Q: The target is a DUF1836 domain-containing protein from Paenibacillus.

Target sequence: MSSYERINRQVRDMVTYSLSRFELANVLLSLCGKGEKSPSDILFGAWIRADGSADPERLPPGPLPSIAEKLMRCGVRKGFSLHEISDLGKLLEFSTLSASAMQNWVKRDFKPYFECPGAGKKYSFDQTALLLMIDDLKANLDFDSIRRLFAILFQSAGLSPLSVFAFYSGMYEELNRQQAWDSLNTELLEKTVREQAAKTANAVPDLTADQREAVRNFLFVAVISVQAAKLQALARRYCQATLYRRNF

Starting minibinder: SDPALAQAFFLKYLSKDFLADLLAALELGKEESGEISAEELRNILRRIMKHHGHEFDAALADGFIRVVMR

Here is the predicted structure of the unmutated complex.
Amino acid sequence: MSSYERINRQVRDMVTYSLSRFELANVLLSLCGKGEKSPSDILFGAWIRADGSADPERLPPGPLPSIAEKLMRCGVRKGFSLHEISDLGKLLEFSTLSASAMQNWVKRDFKPYFECPGAGKKYSFDQTALLLMIDDLKANLDFDSIRRLFAILFQSAGLSPLSVFAFYSGMYEELNRQQAWDSLNTELLEKTVREQAAKTANAVPDLTADQREAVRNFLFVAVISVQAAKLQALARRYCQATLYRRNF
Amino acid sequence: SDPALAQAFFLKYLSKDFLADLLAALELGKEESGEISAEELRNILRRIMKHHGHEFDAALADGFIRVVMR
């Protein structure tokens, strides 16, 4: 067995903490008093899955991120600073959410959604979800398109941004469970994702037909954007691995 | 001690992104060669640390290297 093989195996057994978007959505819902699990239970469950039952010769699991520890110790919160939301983004698998980007979004590009009467620098859980959604969508949509979709979903239809974030985050996990992304047939993949989006949109009460179609199409675009972010992360990793091994 | 240094290195620097970068570099090297020296691994760690904005800490890195290469 080569030294590369031995070291690679040891490093693969190391465990680091990360959340799916659905797990983060459930943490946020729990902080709002919605859902069956406490934030601590959700975060601790993710940490236990990350903590390998390592044999004594293995390195310990990765450090628990400070924002996760803070949330586990806190009860109900009113919201987050942009710095705290950036730290939440660092927990997300294949996410690169940054505080500087979000400053531009709240001050300029999406300003009407982030006005906080009397609240100072804390953003609500719905506003946190909006920032997470902007980050997901911006890879594929320009900001004008995102603003128009937000107006339909959150102003006209009156949906909760956090609920919509949870909807497509749950869809993403369901599509993963179905192994939908393994399909080489683009038409089958599109059909599968469209069916999940329709199922999810049909469960939302009190929408007009036009609003339901907009929700369905938004969910389709959003979940595809999450998968695109995963592929982008893979491509970046492979490029960087080449550079890490070569003296350029 | 080497286990203490390796643990300190792990706690200070290892994140999901750092670990993914390290694994990708090791996997690519496995395809090119079956053997890696401590010096090669140190250079890989130095470059990953630079990419993540960390100053290279030779004592912690060497402790980590000695543990994973034993």
């Amino acid at each position: 067995m080569s030294s590369y093989e031995r070291i690679n195996r040891q490093v693969r057994d190391m465990v680091t903490y990360s959340l799916s978007r659905f797990e983060l959505a459930n943490v946020l819902l729990s902080l709002c008093g919605k859902g069956e699990k406490s934030p601590s239970d959700i975060l601790f469950g993710a940490w236990i899955r990350a903590d390998g039952s390592a044999d004594p010769e293995r390195l310990p699991p990765g450090p628990l991120p400070s924002i996760a520890e803070k949330l586990m110790r806190c009860g109900v919160r009113k919201g987050f600073s942009l710095h705290e939301i950036s730290d939440l983004g660092k927990l997300l698998e294949f996410s690169t959410l940054s505080a500087s980007a979000m400053q531009n979004w709240v001050k300029r590009d999406f300003k009407p959604y982030f006005e906080c009467p009397g609240a100072g620098k804390k953003y609500s859980f719905d506003q946190t979800a909006l920032l997470l959604m902007i980050d997901d969508l911006k890879a594929n949509l320009d900001f004008d398109s995102i603003r128009r979709l937000f107006a339909i979903l959150f102003q006209s239809a009156g949906l909760s941004p956090l609920s919509v974030f949870a909807f497509y985050s749950g869809m993403y996990e369901e599509l993963n469970r179905q192994q939908a992304w393994d399909s080489l047939n683009t038409e089958l993949l599109e059909k599968t994702v469209r069916e999940q989006a329709a199922k999810t949109a049909n469960a939302v009460p009190d929408l007009t037909a036009d609003q339901r179609e907009a929700v369905r199409n938004f969910l389709f675009v959003a979940v595809i954007s999450v998968q695109a972010a995963k592929l982008q992360a893979l491509a970046r990793r492979y490029c960087q691995a080449t550079l890490y091994r070569r003296n350029f | 001690s080497d286990p203490a240094l390796a643990q300190a290195f792990f706690l200070k620097y290892l994140s999901k992104d750092f670990l993914a970068d390290l694994l990708a570099a090791l996997e690519l090297g496995k395809e090119e060669s079956g053997e890696i020296s401590a010096e090669e691994l140190r250079n890989i760690l130095r470059r990953i640390m630079k990419h993540h904005g960390h100053e290279f800490d030779a004592a912690l890195a060497d402790g980590f290297i000695r543990v994973v290469m034993r």

A: All structures and binding effects here are computed predictions, not measurements.

Q: Is the binder with L23→F and H51→R a weaker or stronger partner for the target?

A: Weaker, by prediction, so the start remains our template. L23 on helix 2 rests against target V11 and R12, and H51 on helix 3 against target Q240 and Y244. The variant cannot be placed reliably, so its contacts offer no explanation.

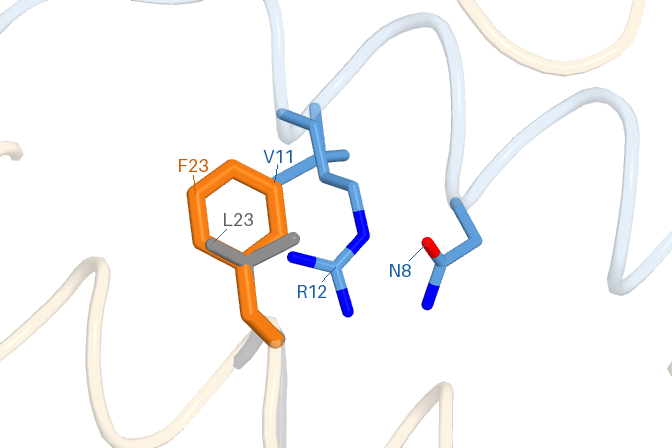
L23→F overlaid on the earlier pose near target N8, V11 and R12, with the old side chain gray, the new orange and the target blue. Dashes in these pictures mark polar contacts in a single prediction; the text counts only contacts that most of the models share.

Q: Tell me whether the L11→Q, L19→K variant gains or loses affinity.

A: It gains a great deal of predicted affinity and becomes the template. On helix 2, K19 keeps leucine's contacts with target V11 and T16 and adds hydrogen bonds to the target backbone at R12 and M14. Lysine plausibly suits this spot because its carbon chain packs while its amine reaches carbonyls. On helix 1, Q11 only grazes target P63, where leucine packs. Neither edit can take sole credit.

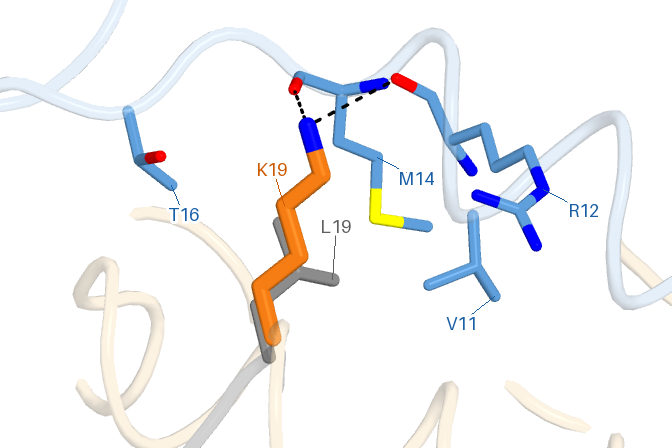
L19→K beside target V11, R12, M14 and T16.

Q: Would F10→I with L28→Y hurt how this binder sticks?

A: No, the pair is predicted to help, and both edits carry forward. On helix 1, I10 retains phenylalanine's contact with target M14 and adds L59 and P60, a nonpolar patch that may suit a branched side chain. On helix 2, position 28 trades target Y238 and A241 for T242 and R245.

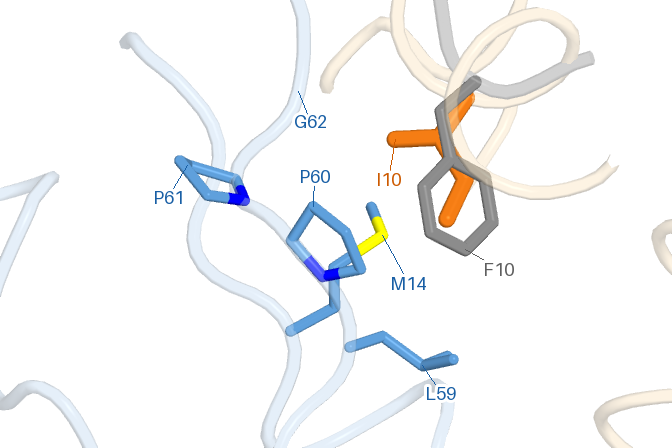
F10→I among target M14, L59 and P60.

Q: Do Y28→L and R47→N make a weaker or stronger partner?

A: Stronger, the prediction suggests, and this becomes the template. The restored leucine spans target Y238, A241, T242 and R245, regaining contacts that tyrosine lacks. On helix 3, N47 keeps arginine's packing and backbone hydrogen bond at target Y244 and adds a bond to the R246 backbone. Either change could contribute.

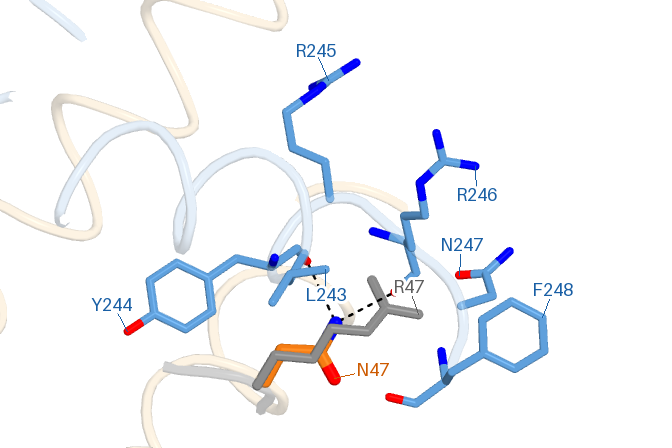
R47→N beside target Y244, R245 and R246.

Q: Does S33→Y with E35→Y gain or lose affinity?

A: Neither; predicted affinity is about unchanged, and the template stays. In this binder loop, position 33 hardly reaches the target either way. Y35 exchanges glutamate's hydrogen bonds to target S3 for packing along M1, S2 and S3, perhaps an even trade.

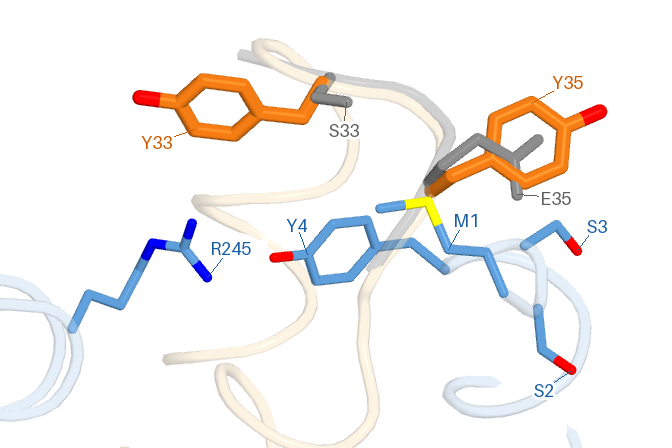
E35→Y and S33→Y near target M1, S2, S3, Y4 and R245.

Q: Would Q11→Y with S15→V hurt binding?

A: Yes, it's predicted to hurt badly, so neither is kept. Y11 lies against target P61, G62 and P63 but gives up glutamine's hydrogen bond to the P61 backbone, while binder I10 loses target L59 and P60. The bulky ring may unseat helix 1. Loop position 15 makes little contact before or after.

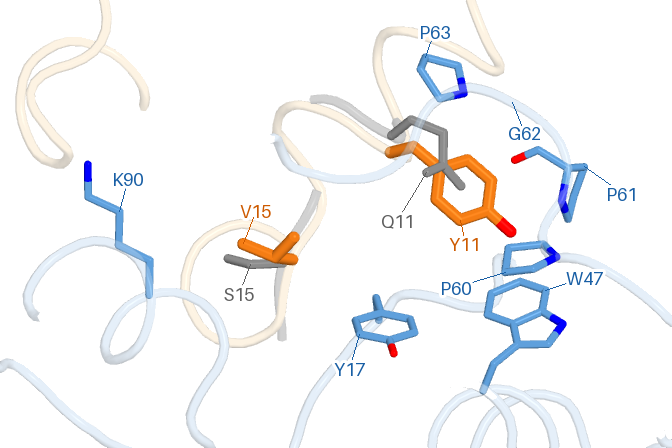
Q11→Y and S15→V near target P61, G62 and P63, with the old binder overlaid on the new pose.

Q: Is the I10→Q, I44→V variant a weaker or stronger partner?

A: Apparently neither, as modelled, so the template holds. Q10 keeps target M14 but lets go of L59 and P60, suggesting those contacts are dispensable. On helix 3, valine stays nonpolar and meets target Y244 as well as isoleucine's partner, R245.

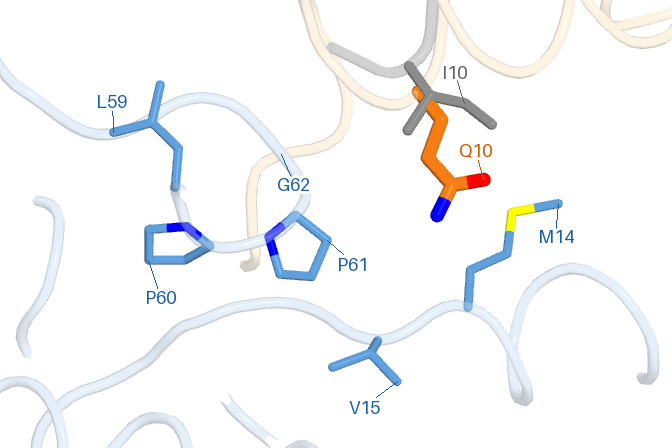
I10→Q near target M14, L59 and P60.

Q: Tell me whether I36→A with E40→T gains or loses affinity.

A: Neither; computed affinity stays level, and the edits are set aside. In the loop, A36 loses packing against target S3 but still touches Y4. Its hydrogen bond to S3 uses the binder's backbone, which probably explains why it survives. Position 40 on helix 3 only skims the target with either residue.

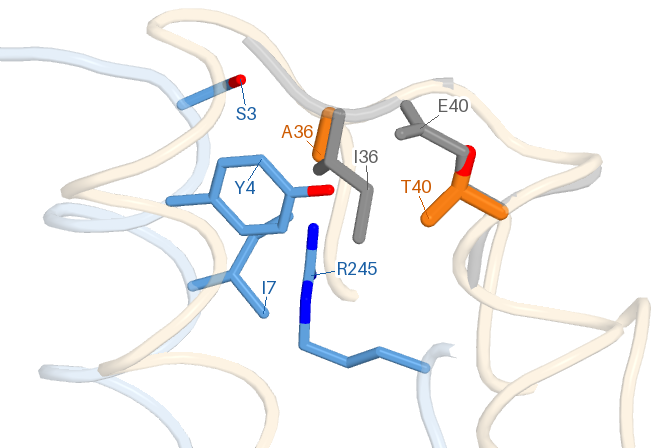
I36→A and E40→T near target S3, Y4 and R245.

Q: Would N43→D with N47→R hurt the binder's hold?

A: No, no real effect is expected, and the template keeps both asparagines. On helix 3, D43 loses hydrogen bonds to target N247 and the R246 backbone. R47 preserves the bonds to the target backbone at Y244 and R246 and adds packing against R246 and N247, which may compensate.

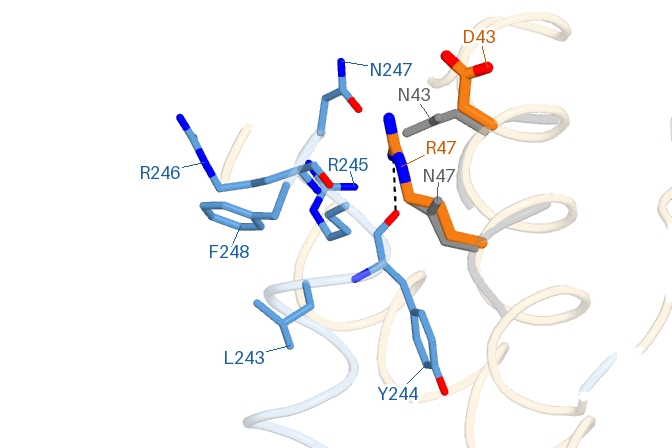
N47→R and N43→D beside target Y244, R246 and N247.

Q: Is the K19→Q, I44→N variant weaker or stronger?

A: Weaker, according to the prediction, so it is dropped. Q19 still hydrogen-bonds to the target backbone but loses lysine's packing against target V11, R12 and M14. Polar N44 scarcely reaches target R245, which isoleucine leans on. Both losses suggest that nonpolar contact matters, though this round cannot separate them.

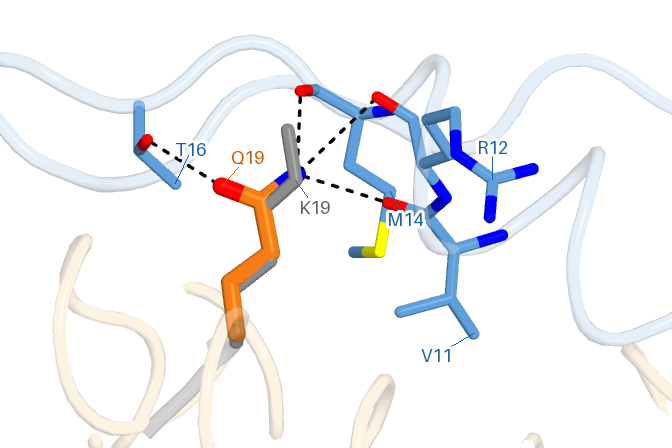
K19→Q beside target V11, R12, M14 and T16.

Q: Does the L23→A, L26→F variant gain or lose affinity?

A: It loses a lot of predicted affinity, so both helix 2 leucines stay. L23 covers target N8, V11 and R12, whereas alanine reaches only R12. F26 keeps target Y4 and I7 and extends to N8 and V11, but a larger neighbor apparently cannot replace the missing leucine, or brings its own cost.

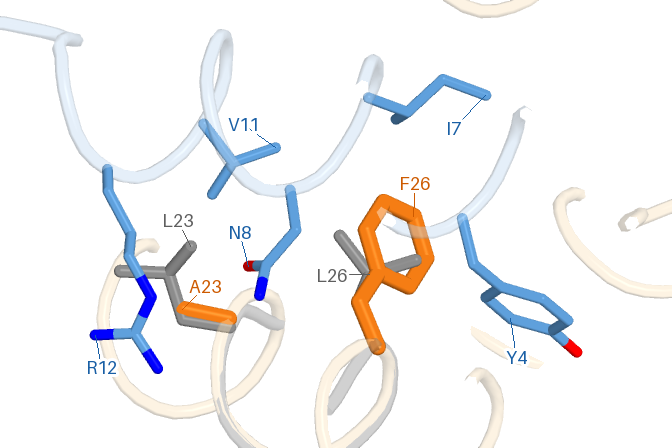
L26→F and L23→A against target Y4, I7, N8, V11 and R12.

Q: Would D21→R with L23→R hurt how it sticks?

A: Yes, it's predicted to hurt, and the template stands. On helix 2, R21 still hydrogen-bonds to target Y244 but forfeits aspartate's salt bridge with target R237. R23 loses target N8 and brings a positive charge close to target R12. Both edits put arginine beside arginine, so repulsion is a reasonable explanation.

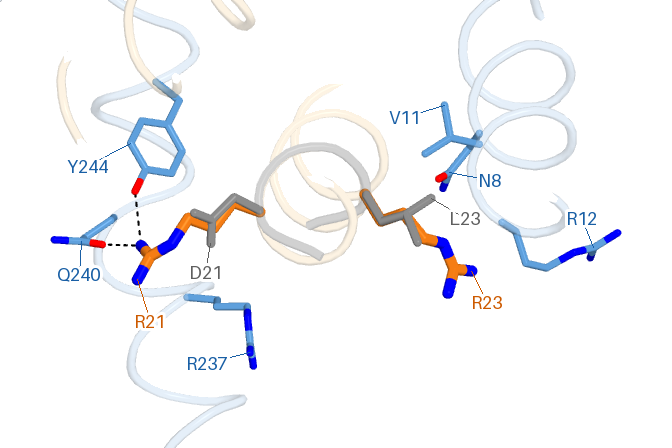
L23→R and D21→R near target R12, R237 and Y244.

Q: Do A24→Y and L26→T give a weaker or stronger partner?

A: Weaker, as computed, so neither carries forward. T26 hydrogen-bonds to target N8 but abandons leucine's contacts with Y4 and I7. Also on helix 2, Y24 keeps target R237 and swaps Y238 for L234. Lost hydrophobic packing at 26 or added bulk at 24 could be responsible.

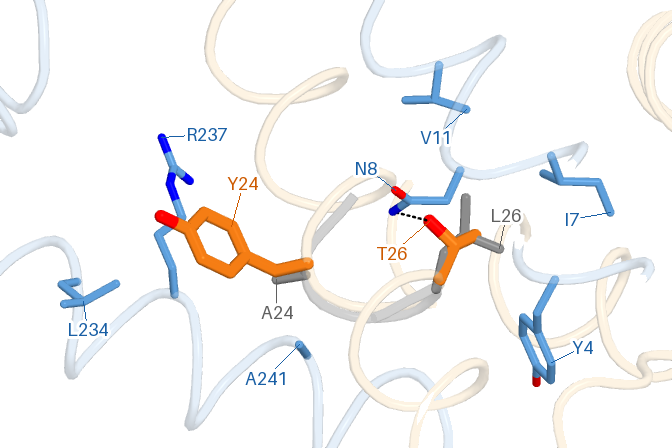
L26→T and A24→Y near target Y4, I7, N8, L234 and R237.

Q: Tell me whether L14→F with E35→D gains or loses affinity.

A: Neither; expected affinity is much the same, so the template remains. In the loop after helix 1, F14 keeps leucine's contact with target M14 and adds V11. D35, though shorter than glutamate, still hydrogen-bonds to target S3.

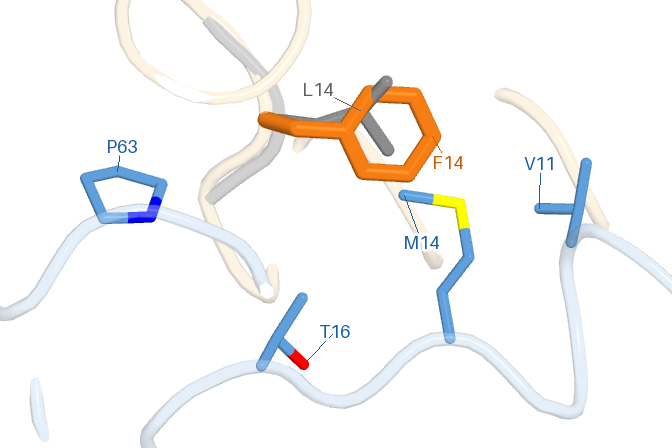
L14→F near target V11, M14 and T16.

Q: Would L14→Y with A24→Q hurt binding?

A: Yes, a large loss is predicted, and both are discarded. Y14 keeps target M14, adds T16 and hydrogen-bonds to the V11 backbone, while binder K19 loses its packing against target M14. Q24 adds target A241 to alanine's contacts. These changes don't readily explain so large a drop.

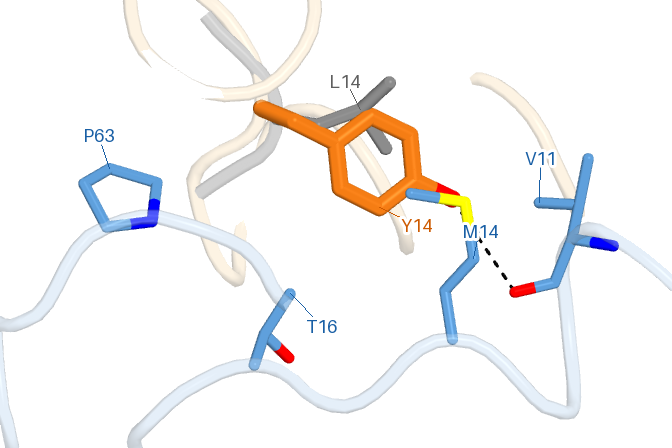
L14→Y beside target V11, M14, T16 and P63.

Q: Is the Q11→V, L14→Y variant a weaker or stronger partner?

A: Much weaker, by prediction, leaving the template unchanged. Valine cannot make glutamine's hydrogen bond to the target P61 backbone, and Y14 again bonds to the target V11 backbone. Since phenylalanine seems tolerated at 14, tyrosine's hydroxyl may fit poorly, but no round tests it alone.

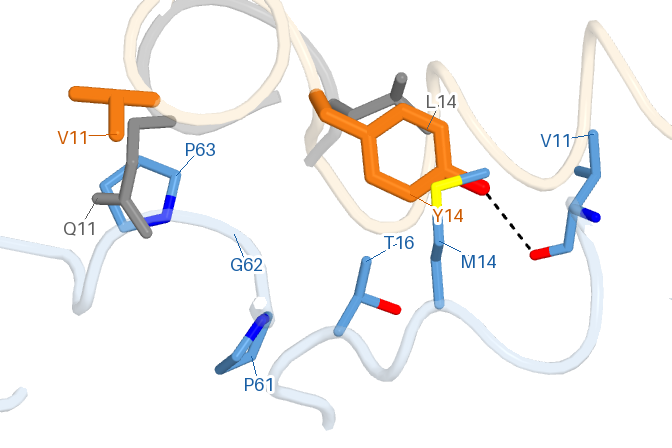
L14→Y and Q11→V near target V11, M14, T16 and P61.

Q: Which design comes out best overall?

A: The template carrying F10→I, L11→Q, L19→K and R47→N. Its interface is modelled with confidence, and it is predicted to bind far better than the start.

Its sequence: SDPALAQAFIQKYLSKDFKADLLAALELGKEESGEISAEELRNILRNIMKHHGHEFDAALADGFIRVVMR

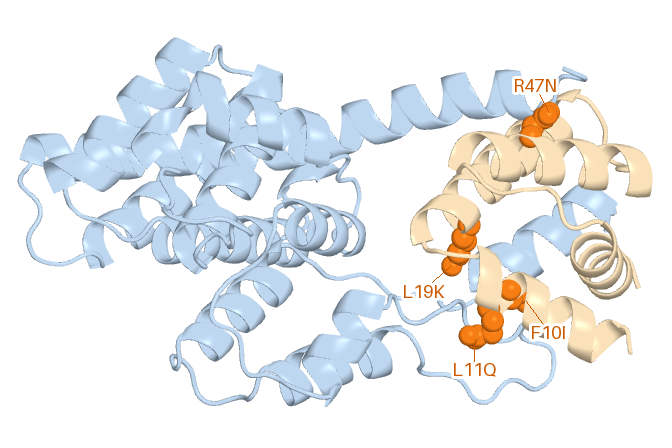
The whole complex, with the target pale blue, the binder pale orange and side chains that differ from the start as orange spheres.

Q: What does this target want from a binder?

A: The predictions favor an interface built around binder helix 2, though paired edits make each preference an inference. That helix does best with leucines at 23 and 26 against the target's first helix, leucine at 28 against target Y238 and A241, and aspartate at 21 facing target R237. Lysine at 19 offers both packing and hydrogen bonds.

Elsewhere, they favor glutamine at binder position 11, reaching the target P61 backbone, and nonpolar side chains at binder positions 14 and 44. The binder appears more forgiving at 10, 33, 35, 36, 40, 43 and 47. The predictions argue against arginine at 21 or 23, replacing either L23 or L26, enlarging A24, tyrosine at 14, and tyrosine or valine at 11.